Editing a nanobody against a tetratricopeptide repeat protein

An arginine projects from a helix of the target, a tetratricopeptide repeat protein from Chromatiaceae, and several side chains of a nanobody binder gather around it. All structures and binding outcomes here are computed predictions rather than measurements.

Target: MPPAVAALAKRAEQQRQSGDAGGAAATLERALRIQPQEAYLWNRLARVRLEQGMSESASKLATRSNTLTGDQPALKRNNWEIIATARRQAGDLQGALEAERKAGGG

Starting binder: QVQLQESGGGLVQPGGSLRLSCAASGSLSDILQIGWYRQAPGKQREPVAISNINKGDNYAEPVKGRFTISRDNAQNKVYLQMNSLKPEDTAVYYCWLQGYFSLTHSWGQGTQVTVSS

Predicted complex (target, then binder):
């Protein structure tokens, strides 16, 4: 990850942790304009959308991240956890169970 | 770290009711979702009723209209009211919570619910 993109990712995480979900999303979108193939950035944006209660968006972004992860099993598990959480938010409890199995490495 | 303890399980006849209670202790400031899972003999643990922070409650299809989740934030408790119980509801019921900060899961030890004549 280029240093400028890494700095934006760090800023977005600080914004998220302080409760500034809108700012975090905007910062991550700037980072993605520079590095759109970076699986980690899509994962972080999915996490922000999850916190905003935007369940469909969170699930789609985490799925996008999984197409880019390659051999990154920890990031894949985190993406499946985001998908499971989004499905629970949306009331799709069967789909959440399926995602939980993939998050648990099963 | 959060600790969860269930109570209220037991033996009940079909058509009966039970109310499960879960007492939560520890670091409770970071809750994203809380609720109930169940595990019937020979089956995988599955979600039953989930209460979302700042969102509505969601139920598994087999329990919709019969089960109601509720919270008492002052006492740090979550409840599952189970009405019109069926033999298919026989399972160990687990209180479950997902933390906001790390998305980690916390589980109670479980309480047995048996629906049988």

Residues are numbered sequentially along each chain, without an antibody numbering scheme, and the arginine is the target's Arg88. Each round makes one edit to the parent sequence, the best binder so far.

Round 1. Asn58Val alters a CDR2 residue that hydrogen-bonds to the target's backbone at Arg88 and Gln89 and rests on Gly91. The variant is predicted to bind more strongly than the parent sequence. Valine gives up those bonds, keeps Gly91 and reaches Leu93, which the binder's Ile50 releases. A nonpolar side chain probably suits this nonpolar patch. The edit is carried forward.

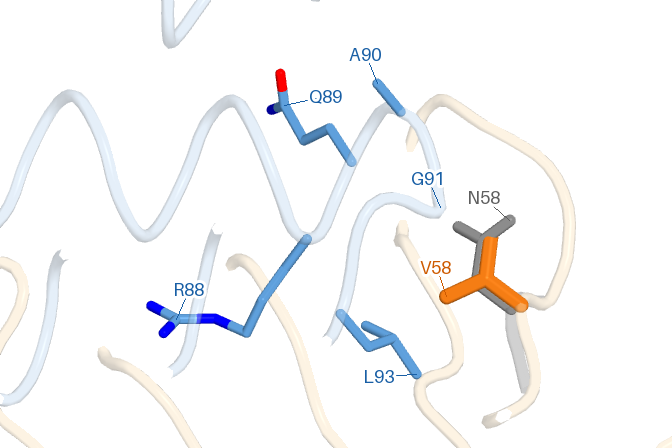
Asn58Val near target Arg88, Gln89, Gly91 and Leu93, with the old side chain gray, the new one orange and target residues blue. In every panel, a dashed line is a polar contact in that particular model; the discussion ignores those that don't recur across predictions.

Round 2. Tyr100Leu changes a CDR3 residue that lies against target Glu51 and hydrogen-bonds through its backbone to Arg47. The binder's modelled hold is neither tighter nor looser. Leucine preserves both contacts, suggesting that neither needs a ring. The parent sequence stays.

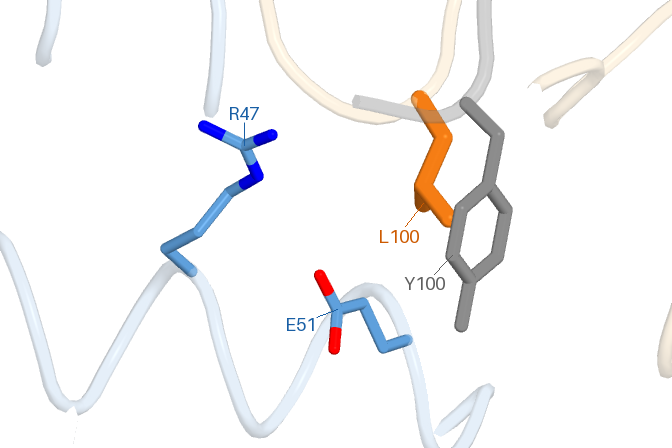
Tyr100Leu with target Arg47 and Glu51.

Round 3. Trp96Phe shrinks the CDR3 ring that sits against target Arg88. The modelled complex is far looser than with the parent sequence, so tryptophan stays. Phenylalanine still touches Arg88, and the binder's Gln33 and Tyr37 gain contacts, but its Gln98 loses a hydrogen bond to target Glu81. Tryptophan's broader, electron-rich face probably supports the arginine better.

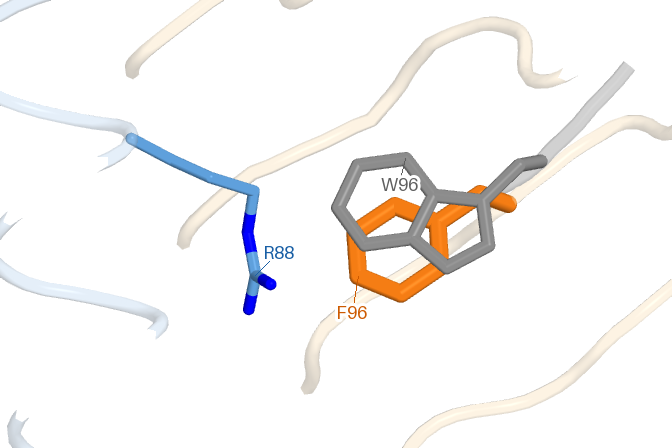
Trp96Phe with target Arg88.

Round 4. Trp96Leu puts an aliphatic side chain in place of the same ring beside target Arg88. It produces a large predicted loss in binding and is dropped. The variant cannot be placed reliably on the target, so its contacts are unknown, but the result fits a need for a large aromatic surface.

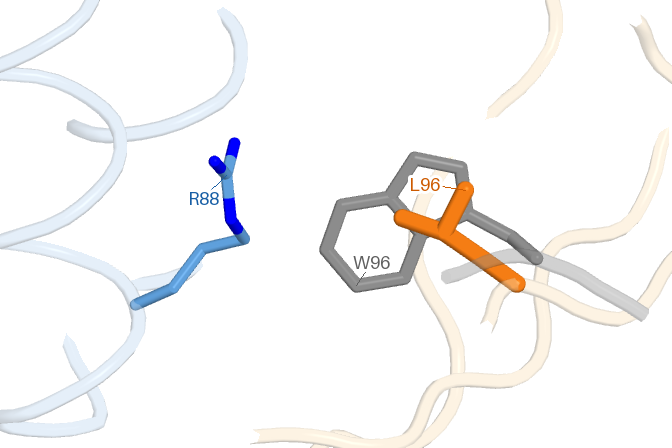
Asn-free of its own pose, the Trp96Leu variant is overlaid on the earlier design beside target Arg88.

Round 5. Asn52Tyr enlarges a CDR2 residue that touches target Gln89. Predicted binding deteriorates sharply, and the edit is discarded. Tyrosine still meets Gln89, but the binder's Ile50 loses contact with Arg88. The bulky ring may disturb the packing around that arginine.

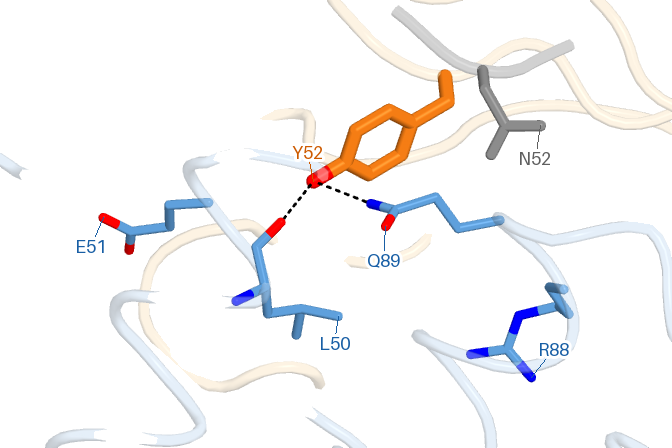
Asn52Tyr among target Leu50, Glu51, Arg88 and Gln89.

Round 6. Phe101Tyr adds a hydroxyl to a CDR3 residue whose backbone hydrogen-bonds to target Arg47. The variant is expected to bind about as strongly as the parent sequence, which stays. The bond survives, as it needs no particular side chain. The binder's Ile50 and His105 lose packing on Arg88 and Glu81, respectively, at no evident cost.

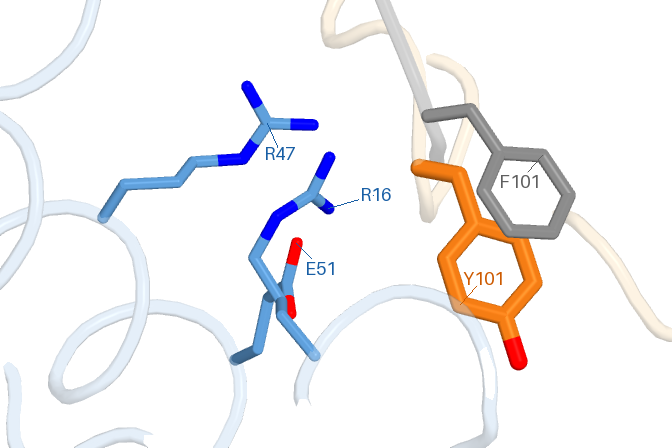
Phe101Tyr near target Arg16, Arg47 and Glu51.

Round 7. Ser102Gln lengthens a CDR3 residue that only grazes target Arg47. The computed hold on the target is essentially unchanged. Glutamine finds no lasting partner, which suggests that this position is peripheral. Serine stays.

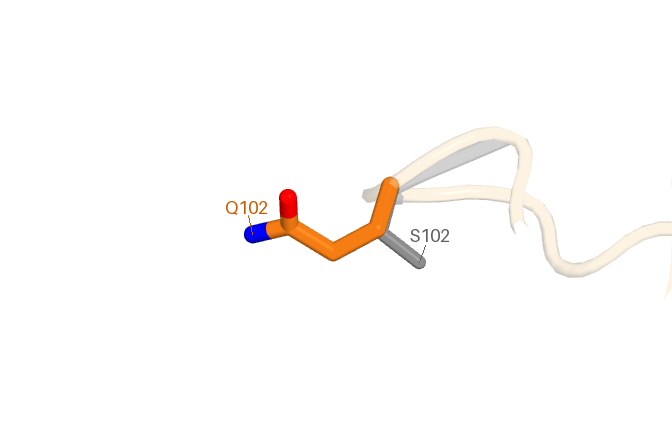
Ser102Gln, with no target residue close enough to draw.

Round 8. Tyr100Glu puts an acid where the binder's tyrosine touches target Glu51 and bonds through its backbone to Arg47. The modelled complex is about as tight as before, and the edit is not kept. The backbone bond persists, but two negative charges now lie close together. A new hydrogen bond from the binder's Lys55 to target Ser55 may offset the repulsion.

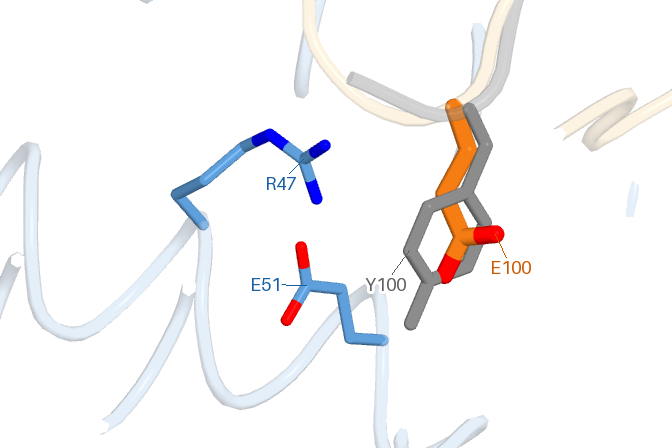
Tyr100Glu with target Arg47 and Glu51.

Round 9. Asn52Glu returns to the binder's asparagine resting against target Gln89. It produces a predicted gain in binding and joins the parent sequence. Glutamate hydrogen-bonds to Gln89, plausibly because it offers extra reach without tyrosine's bulk. Elsewhere, the binder's Tyr100 gains a bond to target Arg16 and its His105 meets Glu100, while packing on Leu50, Thr85 and Leu97 is lost, so the cause may not be purely local.

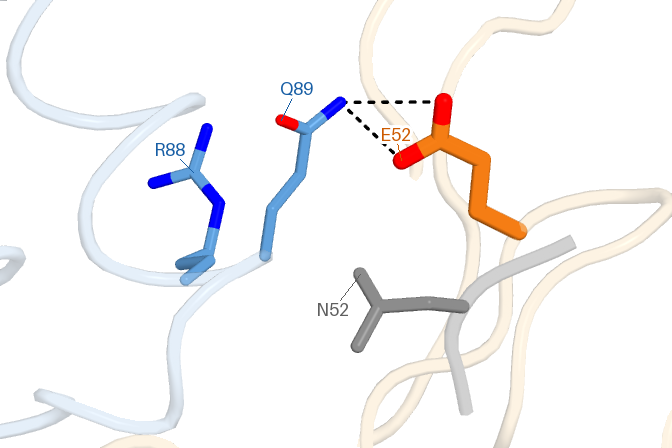
Asn52Glu with target Arg88 and Gln89.

Round 10. Lys55Ala trims a CDR2 side chain that now only brushes target Glu51, Gly53 and Gln89. Predicted binding weakens, so lysine stays. Alanine makes no stable contact, though the binder's Glu52 gains packing on Gln89. The contacts explain little, but lysine's positive charge may be useful near the target's Glu51.

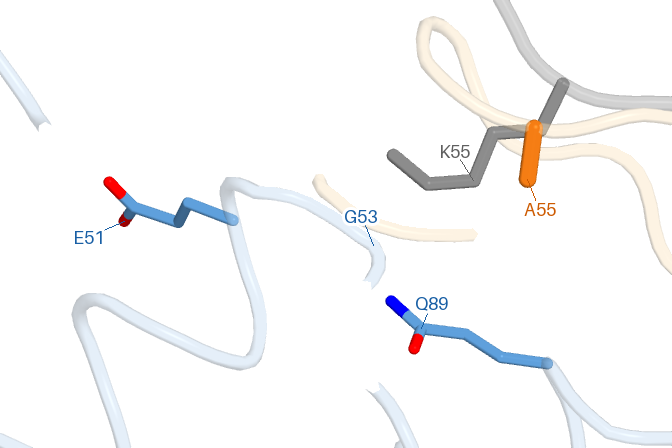
Lys55Ala near target Glu51, Gly53 and Gln89.

Round 11. Tyr100Trp replaces a binder tyrosine that now hydrogen-bonds to target Arg16 and Glu51, besides packing on Glu51 and making its backbone bond to Arg47. The variant is predicted to bind less strongly and is set aside. Tryptophan keeps the packing and backbone bond but loses the other two bonds, although contacts with target Leu50, Thr85 and Leu97 return elsewhere. The hydroxyl may matter in this parent sequence, or the larger ring may fit poorly.

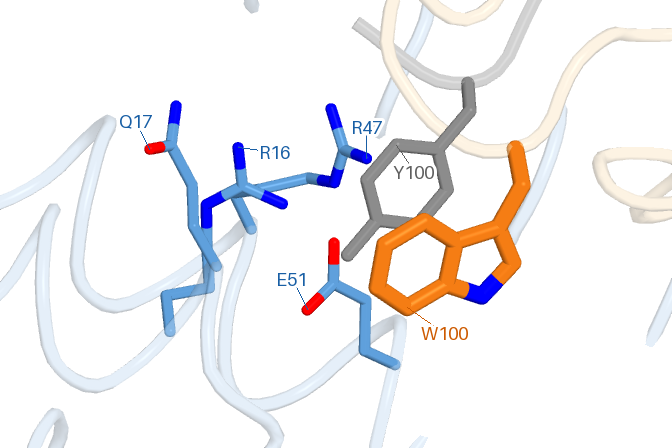
Tyr100Trp among target Arg16, Gln17, Arg47 and Glu51.

Round 12. Gly99Asn adds a side chain at a CDR3 position with no regular target contact. The predicted hold is tighter, and the edit is carried forward. Asparagine makes no steady contact either, but the binder's Pro47 regains target Leu97, and its Lys55 bonds to the backbone of Glu51 and packs on Gln89. Replacing flexible glycine may settle the loop and adjust how the binder sits.

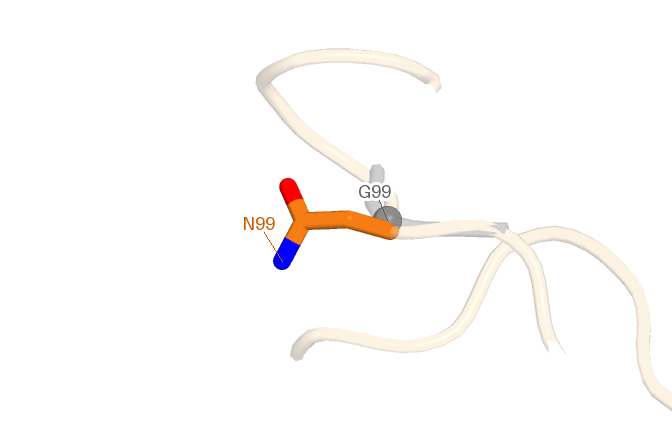
Gly99Asn, with no target residue near enough to show.

Round 13. Lys55Ala is tried again, now that the binder's lysine bonds to the backbone of target Glu51 and lies against Gln89. The modelled complex is looser than with the parent sequence, so lysine remains. Alanine loses both contacts, and new packing of the binder's Gln33 on Arg88 apparently cannot compensate.

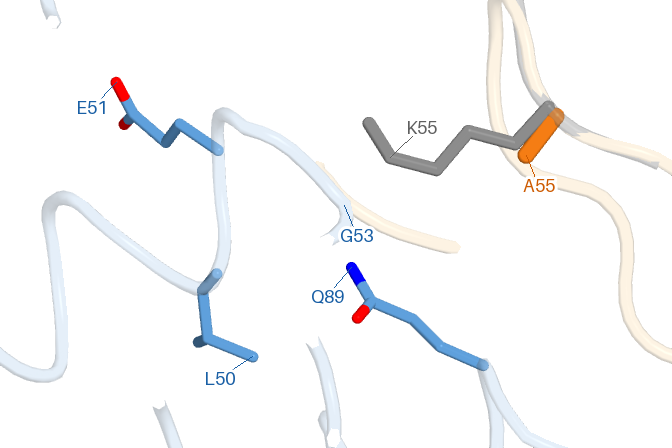
Lys55Ala near target Leu50, Glu51, Gly53 and Gln89.

Round 14. Asn54Val alters a CDR2 residue that has no persistent contact with the target. It produces a large predicted loss in binding and is dropped. Valine touches target Gly53 and the binder's Gln33 and Glu52 gain contacts, but its Lys55 loses the bond to Glu51 and its Pro47 leaves Leu97. Asparagine may allow a loop shape that branched valine resists.

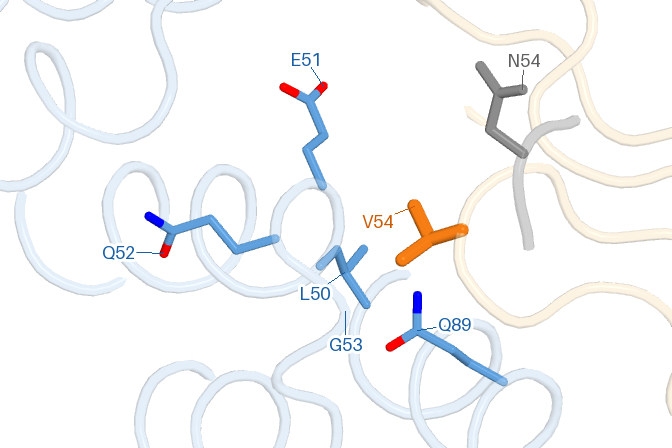
Asn54Val near target Glu51, Gly53 and Gln89, with the old binder overlaid on the new pose.

Round 15. His105Asn changes a CDR3 residue that hydrogen-bonds to target Glu81 and packs against Glu100. Computed binding declines, and histidine stays. Asparagine keeps the Glu81 bond but loses Glu100, while the binder's Gln98 loses its bonds to Glu81 and Arg88. The histidine ring probably helps organize this polar network.

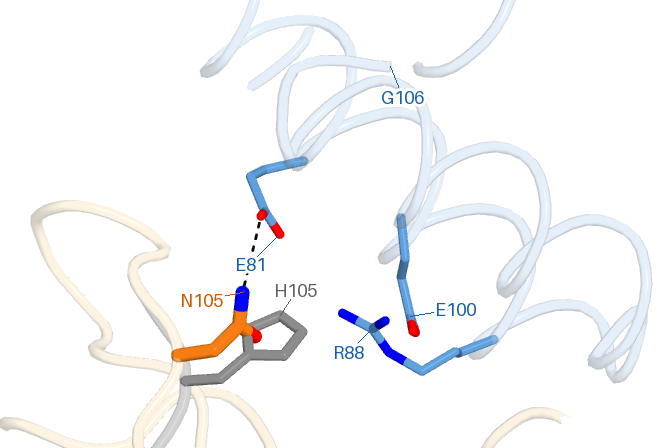
His105Asn among target Glu81, Arg88 and Glu100.

Round 16. Thr104Ser removes a methyl group from a CDR3 residue with no consistent target contact. The variant is expected to bind about as well as the parent sequence, which stays. Serine likewise finds no partner, so the methyl probably matters little.

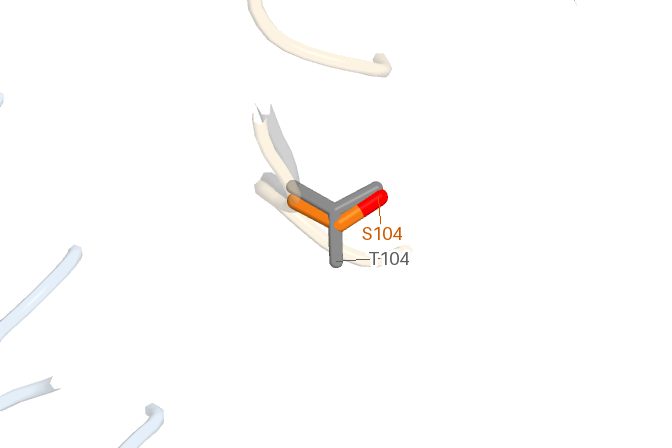
Thr104Ser, with no target residue within drawing range.

The best design combines Asn58Val, Asn52Glu and Gly99Asn. Its interface is modelled with confidence, and it is predicted to bind far more strongly than the starting binder.

Final binder: QVQLQESGGGLVQPGGSLRLSCAASGSLSDILQIGWYRQAPGKQREPVAISEINKGDVYAEPVKGRFTISRDNAQNKVYLQMNSLKPEDTAVYYCWLQNYFSLTHSWGQGTQVTVSS

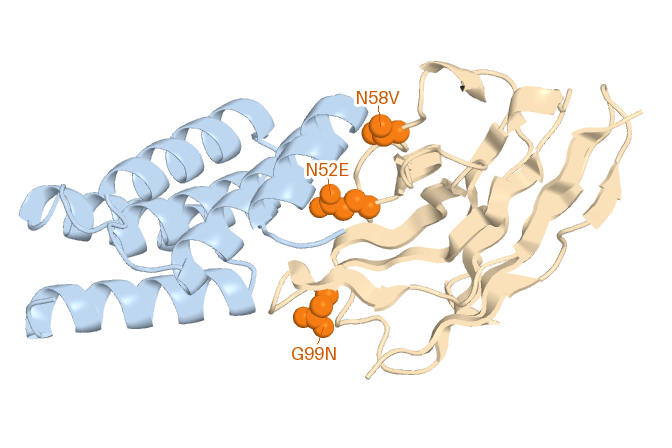
The final complex, with the target pale blue, the binder pale orange and the side chains that differ from the start as orange spheres.

The predictions favor a binder that surrounds target Arg88, with tryptophan at position 96, Ile50 packed alongside, and Gln33 and Gln98 supplying hydrogen bonds. The binder's Gln98 and His105 together engage target Glu81. Target Leu93 and Leu97 take nonpolar partners, the binder's Val58 and Pro47, while Gln89 suits glutamate at position 52 and lysine at 55. Tyrosine at 100 links target Arg16, Arg47 and Glu51. The binder's framework Tyr37 and Gln44 bond to target Glu100 and Arg101, though neither is tested by an edit.

Positions with no steady contact also count, since the predictions prefer asparagine at binder positions 54 and 99, whereas the changes tried at 101, 102 and 104 make little difference. They disfavor smaller side chains at 55, 96 and 105, a bulky ring at 52, valine at 54 and tryptophan at 100.